User: How does an antibody grip a surface where acidic and basic side chains sit close together, so that a charge suited to one patch may be repelled by the next? My target is an SCP2 domain-containing protein.

Target sequence: MRFGSNEYLQKVKEITNSDEKYEQMVKNEDATYTFIIEPEPEKGVKEGIVLGYSMKNGKMVDIWPGERETDFVISGSYGVWVDLVTGRMGVTSAFLQRKLRIRGEFSRILKLSKPTEYWIQLLRKIPTEFDGVYSKFNIGGES

Starting antibody Fv: VH: QVQLVQSGAEVKKPGASVKVSCKASGYTFTHSAIHWVRQAPGQGLEWMGYIRPEYDYTKYNEKFRGKATMTSDTSASTAYMELSSLRSDDTAVYYCARKGARERTFAYWGQGTTVTVSS VL: DIVMTQSPSTLSASVGDRVTITCKASQDVIDQLAWYQQKPGKAPKLLISDADTLQSGVPSRFSGSGSGTEFTLTISSLQPDDFATYFCQQSSGKPLTFGQGTKLEIK

Advisor: It has to match the charges locally, while also meeting exposed backbone and nonpolar groups. The target presents a mostly acidic loop from Glu67 to Asp71, a strand bearing Arg101 and Arg103, and a helix residue, Phe106. Numbering is sequential along each chain and follows no antibody scheme. The structures and binding effects described here may be plausible, but all are computed and none is measured.

User: What does light-chain Ser91→Thr do as a first step?

Advisor: Ser91, in CDR-L3, only grazes target Gly104. Predicted binding is essentially unchanged, so the starting design remains the parent sequence, on which the next substitution is made. Threonine finds no lasting contact, which suggests that its extra methyl group has nothing to rest against.

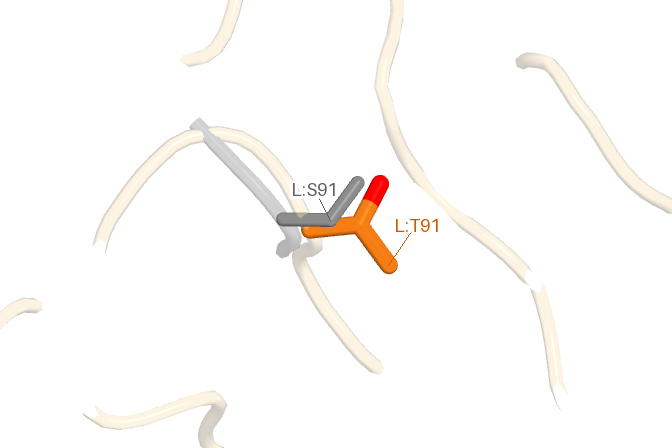
Light-chain Ser91→Thr, with the old side chain gray and the new one orange; target residues, blue in close-ups, are too distant to appear here. Each close-up shows one of several predicted models, with close polar atoms joined by dashes; the text follows the consensus of the predictions, so the two can differ.

User: What about heavy-chain His31→Val / light-chain Asp31→Glu?

Advisor: His31, in CDR-H1, lies against target Arg68, hydrogen bonds to it, and pairs backbone to backbone with target Glu69. Asp31, in CDR-L1, forms a salt bridge with target Arg101. The pair brings a large predicted loss and is dropped. No reliable bound arrangement emerges, so contacts cannot explain the result, and neither substitution can be singled out.

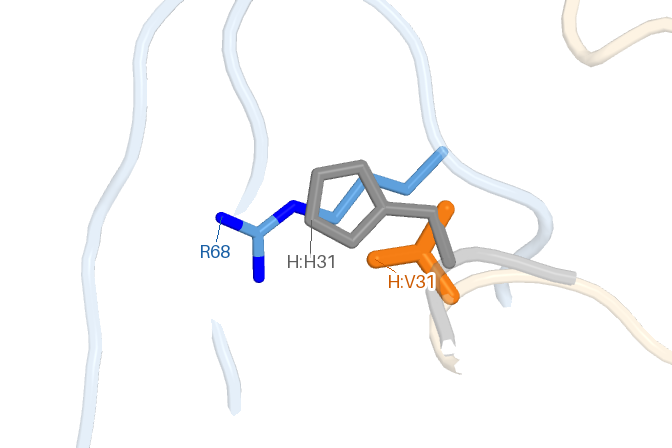
Heavy-chain His31→Val beside target Arg68.

User: And heavy-chain Ala101→Tyr?

Advisor: Ala101, in CDR-H3, rests against target Glu67. This step gives a predicted gain, and Tyr101 enters the parent sequence. Tyrosine extends across target Glu67, Arg68 and Glu69, while heavy-chain Ser32 acquires a hydrogen bond to Glu69. The broad ring probably covers loop surface that a methyl group cannot reach.

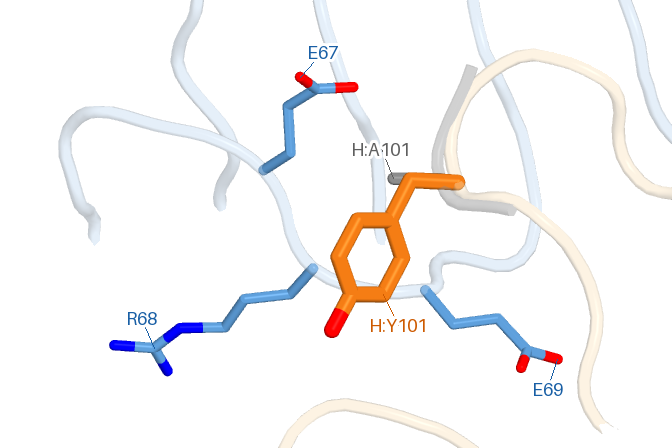
Heavy-chain Ala101→Tyr with target Glu67, Arg68 and Glu69.

User: How does heavy-chain Ser32→Asp fare?

Advisor: This CDR-H1 serine now hydrogen bonds to target Glu69. The predicted loss is large, and serine stays. Aspartate touches Glu69 and bonds to its backbone, but brings two negative charges together, and heavy-chain His31 loses its backbone bond to that residue. Repulsion likely unsettles this part of the interface.

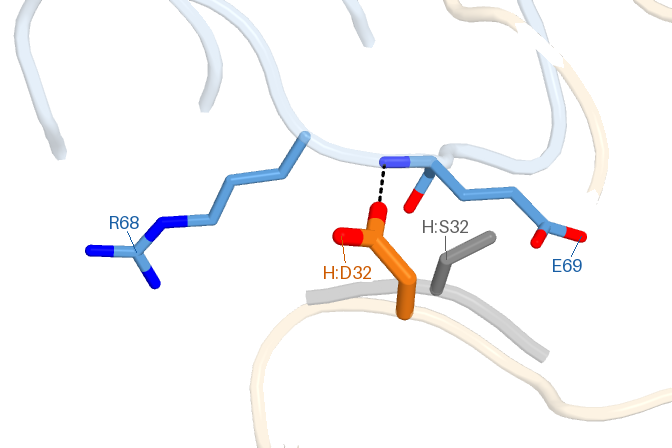
Heavy-chain Ser32→Asp near target Arg68 and Glu69.

User: What happens with heavy-chain Arg102→Pro?

Advisor: Arg102, in CDR-H3, lies along target Glu67 and forms a salt bridge with it. Replacing it produces a predicted loss, so arginine is retained. Proline contacts target Ile36, and heavy-chain Tyr101 gains a bond to the backbone of target Glu69, but the salt bridge and the heavy-chain Ser32 hydrogen bond disappear. The new contacts apparently do not repay those losses.

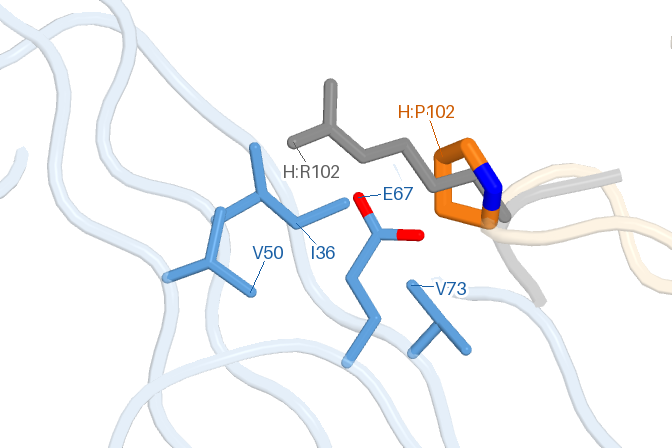
Heavy-chain Arg102→Pro among target Ile36, Val50, Glu67 and Val73.

User: What follows from light-chain Ser92→Val?

Advisor: Ser92, in CDR-L3, shares a backbone hydrogen bond with target Phe106. There is a predicted loss, and the parent sequence stands. Valine merely brushes target Gly104, Glu105 and Phe106, without that bond. Its branched side chain may keep the two backbones from lining up.

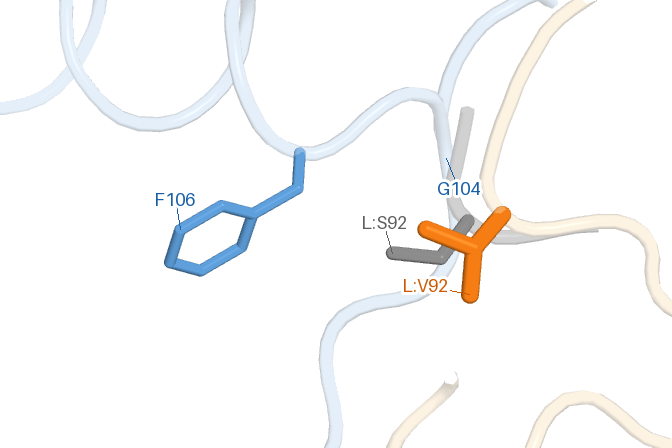
Light-chain Ser92→Val beside target Gly104 and Phe106.

User: Suppose the step is heavy-chain Tyr101→Trp / light-chain Gln32→Leu?

Advisor: Tyr101 covers target Glu67 through Glu69. Gln32, in CDR-L1, leans on target Arg103 and hydrogen bonds to the backbone of target Gly104. Together the substitutions cause a large predicted loss, and neither is kept. The complex cannot be modelled with confidence. Tryptophan may be too bulky, and leucine's side chain cannot hydrogen bond, but their effects are not separated.

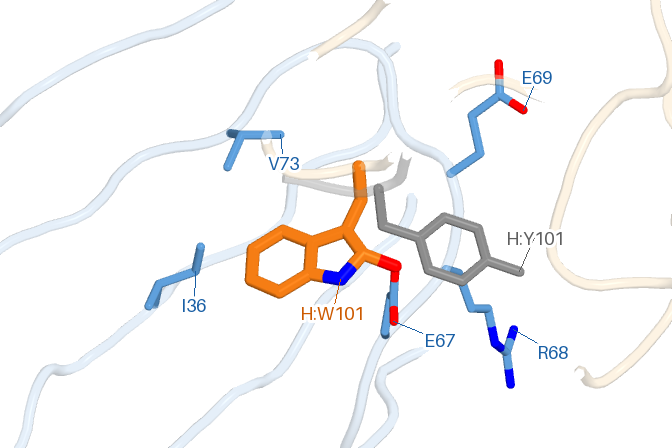
Heavy-chain Tyr101→Trp with target Ile36, Glu67, Arg68, Glu69 and Val73.

User: What does heavy-chain Gly100→Asn do?

Advisor: Gly100, in CDR-H3, has no persistent contact with the target. The result is a predicted gain, and Asn100 is carried forward. Asparagine makes no steady contact either, but others shift. Heavy-chain Arg102 gains a backbone hydrogen bond to target Arg103, and light-chain Asp50 settles against target Arg101. Meanwhile, target Arg103 loses its packing with heavy-chain Arg104 and a salt bridge with light-chain Asp31. Replacing a flexible glycine might steady the loop, though these mixed changes do not clearly explain the gain.

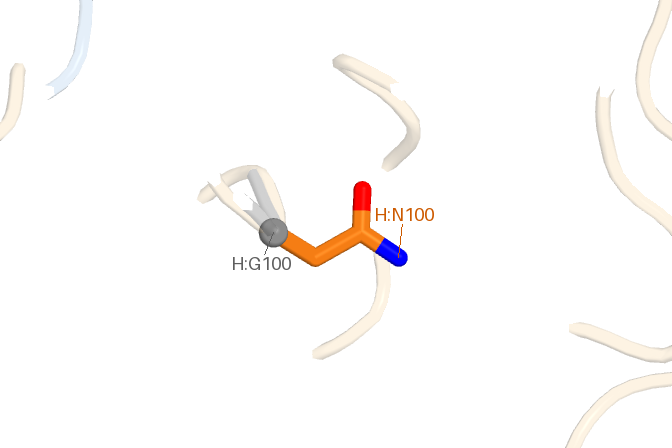
Heavy-chain Gly100→Asn, with no target residue near enough to draw.

User: And heavy-chain His31→Gly?

Advisor: His31 still rests on target Arg68 and pairs with the backbone of target Glu69. A large predicted loss follows, so the substitution is discarded. The variant has no dependable bound structure to inspect. Plausibly, glycine both removes the ring lying against Arg68 and loosens CDR-H1.

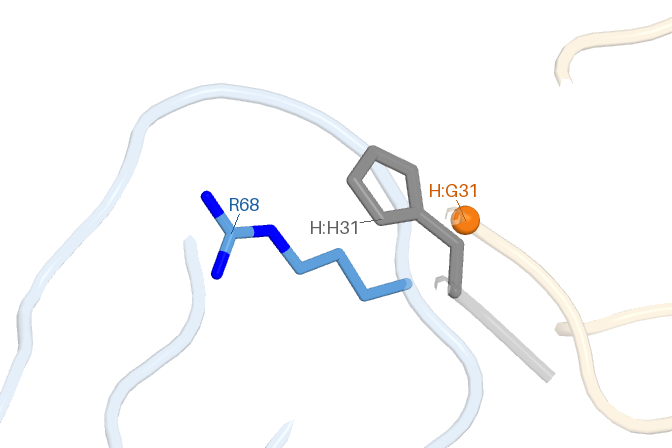
Heavy-chain His31→Gly next to target Arg68.

User: How about light-chain Ser91→Asn?

Advisor: Serine here just skims target Gly104. The prediction shows no clear change, and Ser91 remains. Like threonine, asparagine forms no stable target contact, so this side chain seems to contribute little.

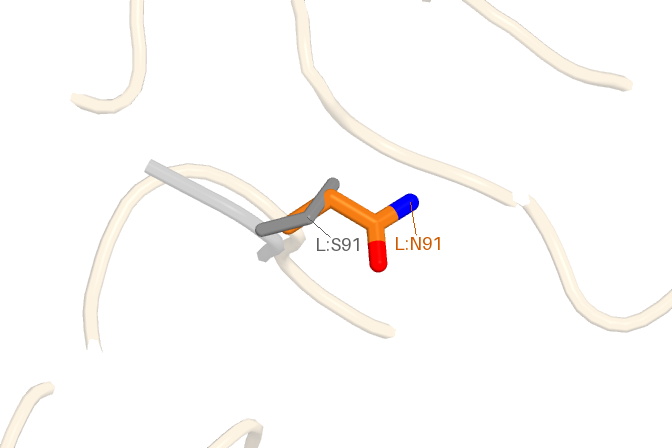
Light-chain Ser91→Asn, with no target residue within drawing range.

User: What comes of heavy-chain Ser32→Thr?

Advisor: Ser32 hydrogen bonds to target Glu69. Threonine leads to a predicted loss and is set aside. It touches Glu69 but does not make the bond, despite having a hydroxyl. The added methyl may turn that group away, which, alongside the aspartate result, suggests that geometry matters here as well as charge.

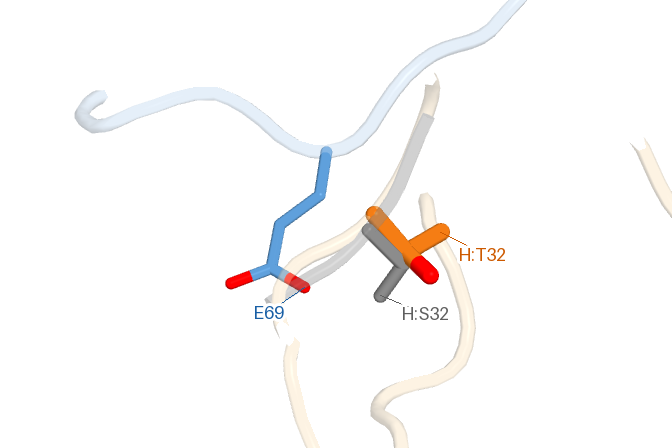
Heavy-chain Ser32→Thr beside target Glu69.

User: What about heavy-chain Pro53→Ser / Tyr101→Ser?

Advisor: Pro53, in CDR-H2, has no regular target contact, whereas Tyr101 spans target Glu67 through Glu69. This step is a predicted loss, leaving the parent sequence as it is. Ser53 also stays clear of the target, Ser101 hydrogen bonds to Glu67, and heavy-chain Ser32 loses its bond to Glu69. Losing the ring's coverage is a reasonable explanation, but removing proline could also alter CDR-H2.

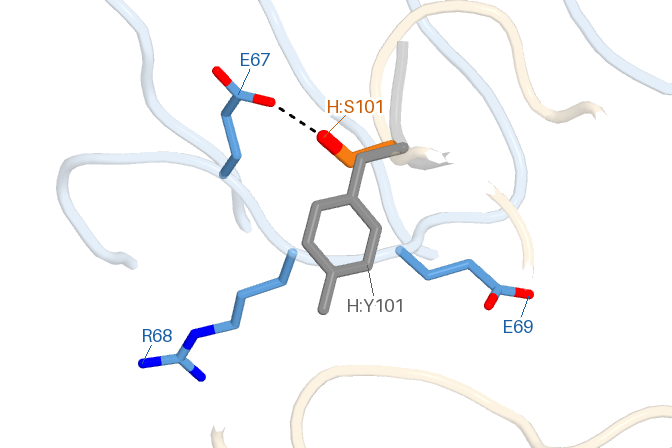
Heavy-chain Tyr101→Ser with target Glu67, Arg68 and Glu69.

User: How does light-chain Lys94→Arg compare?

Advisor: Lys94, in CDR-L3, makes glancing contact with target Glu105. Predicted binding stays about level, and lysine is kept. Arginine does form a salt bridge with Glu105, but the cost of pulling both charges away from water may offset their attraction.

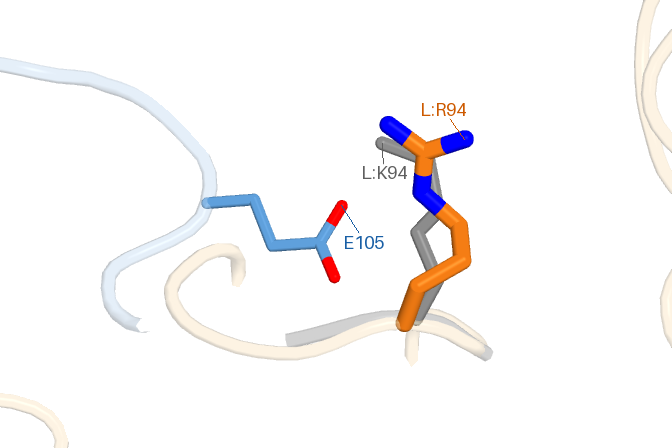
Light-chain Lys94→Arg near target Glu105.

User: And heavy-chain Tyr101→Glu / light-chain Ser92→Gly?

Advisor: Tyr101 lies over the target's acidic loop, and Ser92 pairs with the backbone of target Phe106. The combination shows a large predicted loss and goes no further. Gly92 preserves the backbone bond, while Glu101 puts negative charge near target Glu67. Heavy-chain Ser32, Arg102 and Arg104 lose hydrogen bonds to target Glu69, Arg103 and Thr70 respectively, although light-chain Asp31 regains its salt bridge with Arg103. Repulsion is a likely contributor, but this step alone cannot apportion the loss.

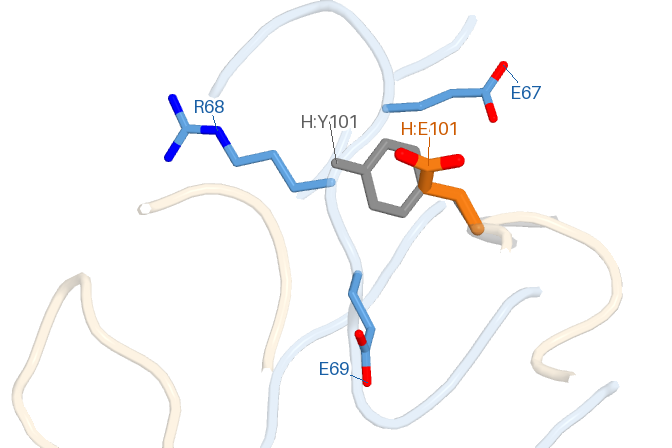
Heavy-chain Tyr101→Glu with target Glu67, Arg68 and Glu69.

User: What happens with heavy-chain Arg52→His / light-chain Asp50→Trp?

Advisor: Arg52, in CDR-H2, hydrogen bonds to the backbone of target Glu69. Asp50, in CDR-L2, forms salt bridges with target Arg101 and Arg103. The outcome is a large predicted loss, so both original residues stay. Histidine scarcely reaches Glu69, and tryptophan lies against Arg103 with no charge to offer. Target Arg103 also loses its bond to heavy-chain Arg102 and its packing with light-chain Gln32. The missing polar contacts probably matter, though either substitution could be responsible.

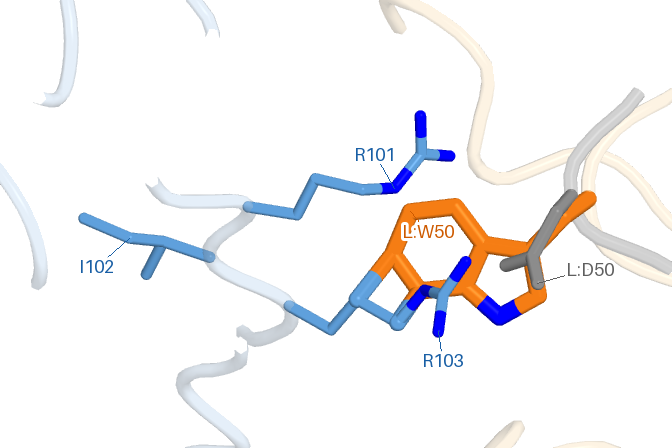
Light-chain Asp50→Trp beside target Arg101, Ile102 and Arg103.

User: What does light-chain Ser92→Gly do alone?

Advisor: Serine's contact is its backbone bond to target Phe106. Neither a gain nor a loss is predicted, and Ser92 stays. Glycine keeps the bond, and light-chain Gln32 now touches Phe106 too. Set against valine, this suggests that the backbone pairing matters more than the hydroxyl. It also points to heavy-chain Glu101 as the main cause of the loss when those two were combined.

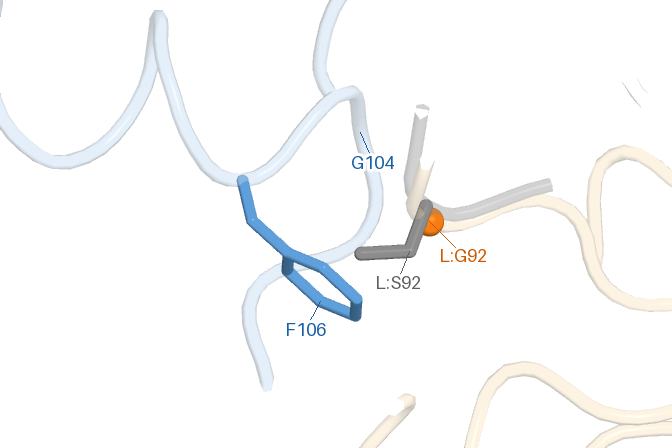
Light-chain Ser92→Gly near target Gly104 and Phe106.

User: How about heavy-chain His31→Phe / Tyr57→Thr?

Advisor: His31 sits against target Arg68 and bonds to the backbone of target Glu69, while Tyr57, in CDR-H2, has no sustained target contact. The pair yields a predicted gain, and both join the parent sequence. Phe31 keeps histidine's contacts, and Thr57 stays off the target. A phenyl ring may lie more favorably against arginine, but the unchanged contacts do not establish why, and neither substitution can take sole credit.

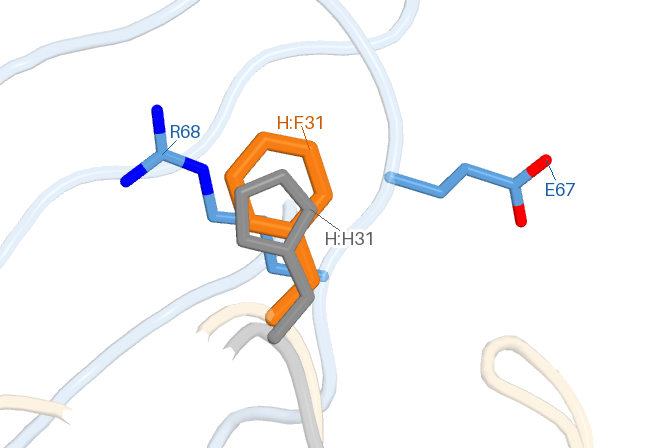
Heavy-chain His31→Phe with target Glu67 and Arg68.

User: Which design ranks highest overall?

Advisor: It is the one carrying heavy-chain His31→Phe / Tyr57→Thr / Gly100→Asn / Ala101→Tyr, with the light chain unchanged. It shows a large predicted gain over the start, and its interface is modelled with confidence.

Final sequence: VH: QVQLVQSGAEVKKPGASVKVSCKASGYTFTFSAIHWVRQAPGQGLEWMGYIRPEYDTTKYNEKFRGKATMTSDTSASTAYMELSSLRSDDTAVYYCARKNYRERTFAYWGQGTTVTVSS VL: DIVMTQSPSTLSASVGDRVTITCKASQDVIDQLAWYQQKPGKAPKLLISDADTLQSGVPSRFSGSGSGTEFTLTISSLQPDDFATYFCQQSSGKPLTFGQGTKLEIK

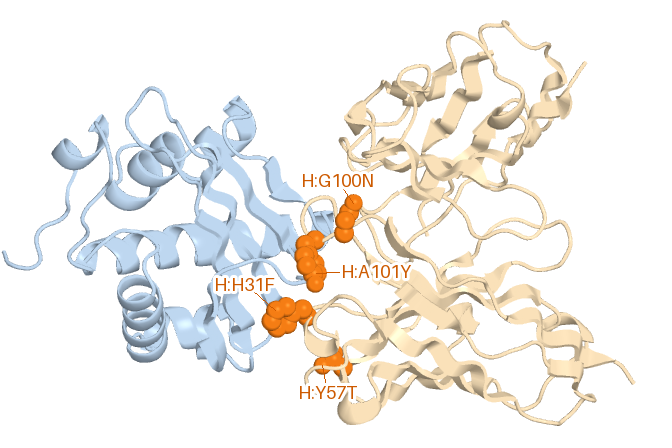
The whole final complex, with the target pale blue, the binder pale orange, and side chains that differ from the start as orange spheres.

User: So what does this target want from a binder?

Advisor: Along the target's acidic loop, the predictions favor rings and precisely placed hydrogen bonds. On the heavy chain, that means an aromatic residue at 31 against target Arg68, tyrosine at 101 across the loop, and a small serine at 32 bonding to target Glu69, which heavy-chain Ala33 and His35 also hold. Heavy-chain Arg52 and Arg102 pair with target Asp71 and Glu67, while heavy-chain Arg104 bonds to the loop's backbone. Asparagine is preferred to glycine at heavy-chain 100, perhaps for loop shape.

Along the target's basic strand, the favored design keeps light-chain Asp31 and Asp50 as acidic partners, with light-chain Gln32 bonding to target Gly104. Light-chain 92 appears to need a small residue that preserves backbone pairing with target Phe106, whereas light-chain 91 and 94 tolerate the similar residues tried.

The predictions argue against negative charge at heavy-chain 32 or 101, threonine at heavy-chain 32, valine at light-chain 92, glycine at heavy-chain 31, and trading established salt bridges for nonpolar contact.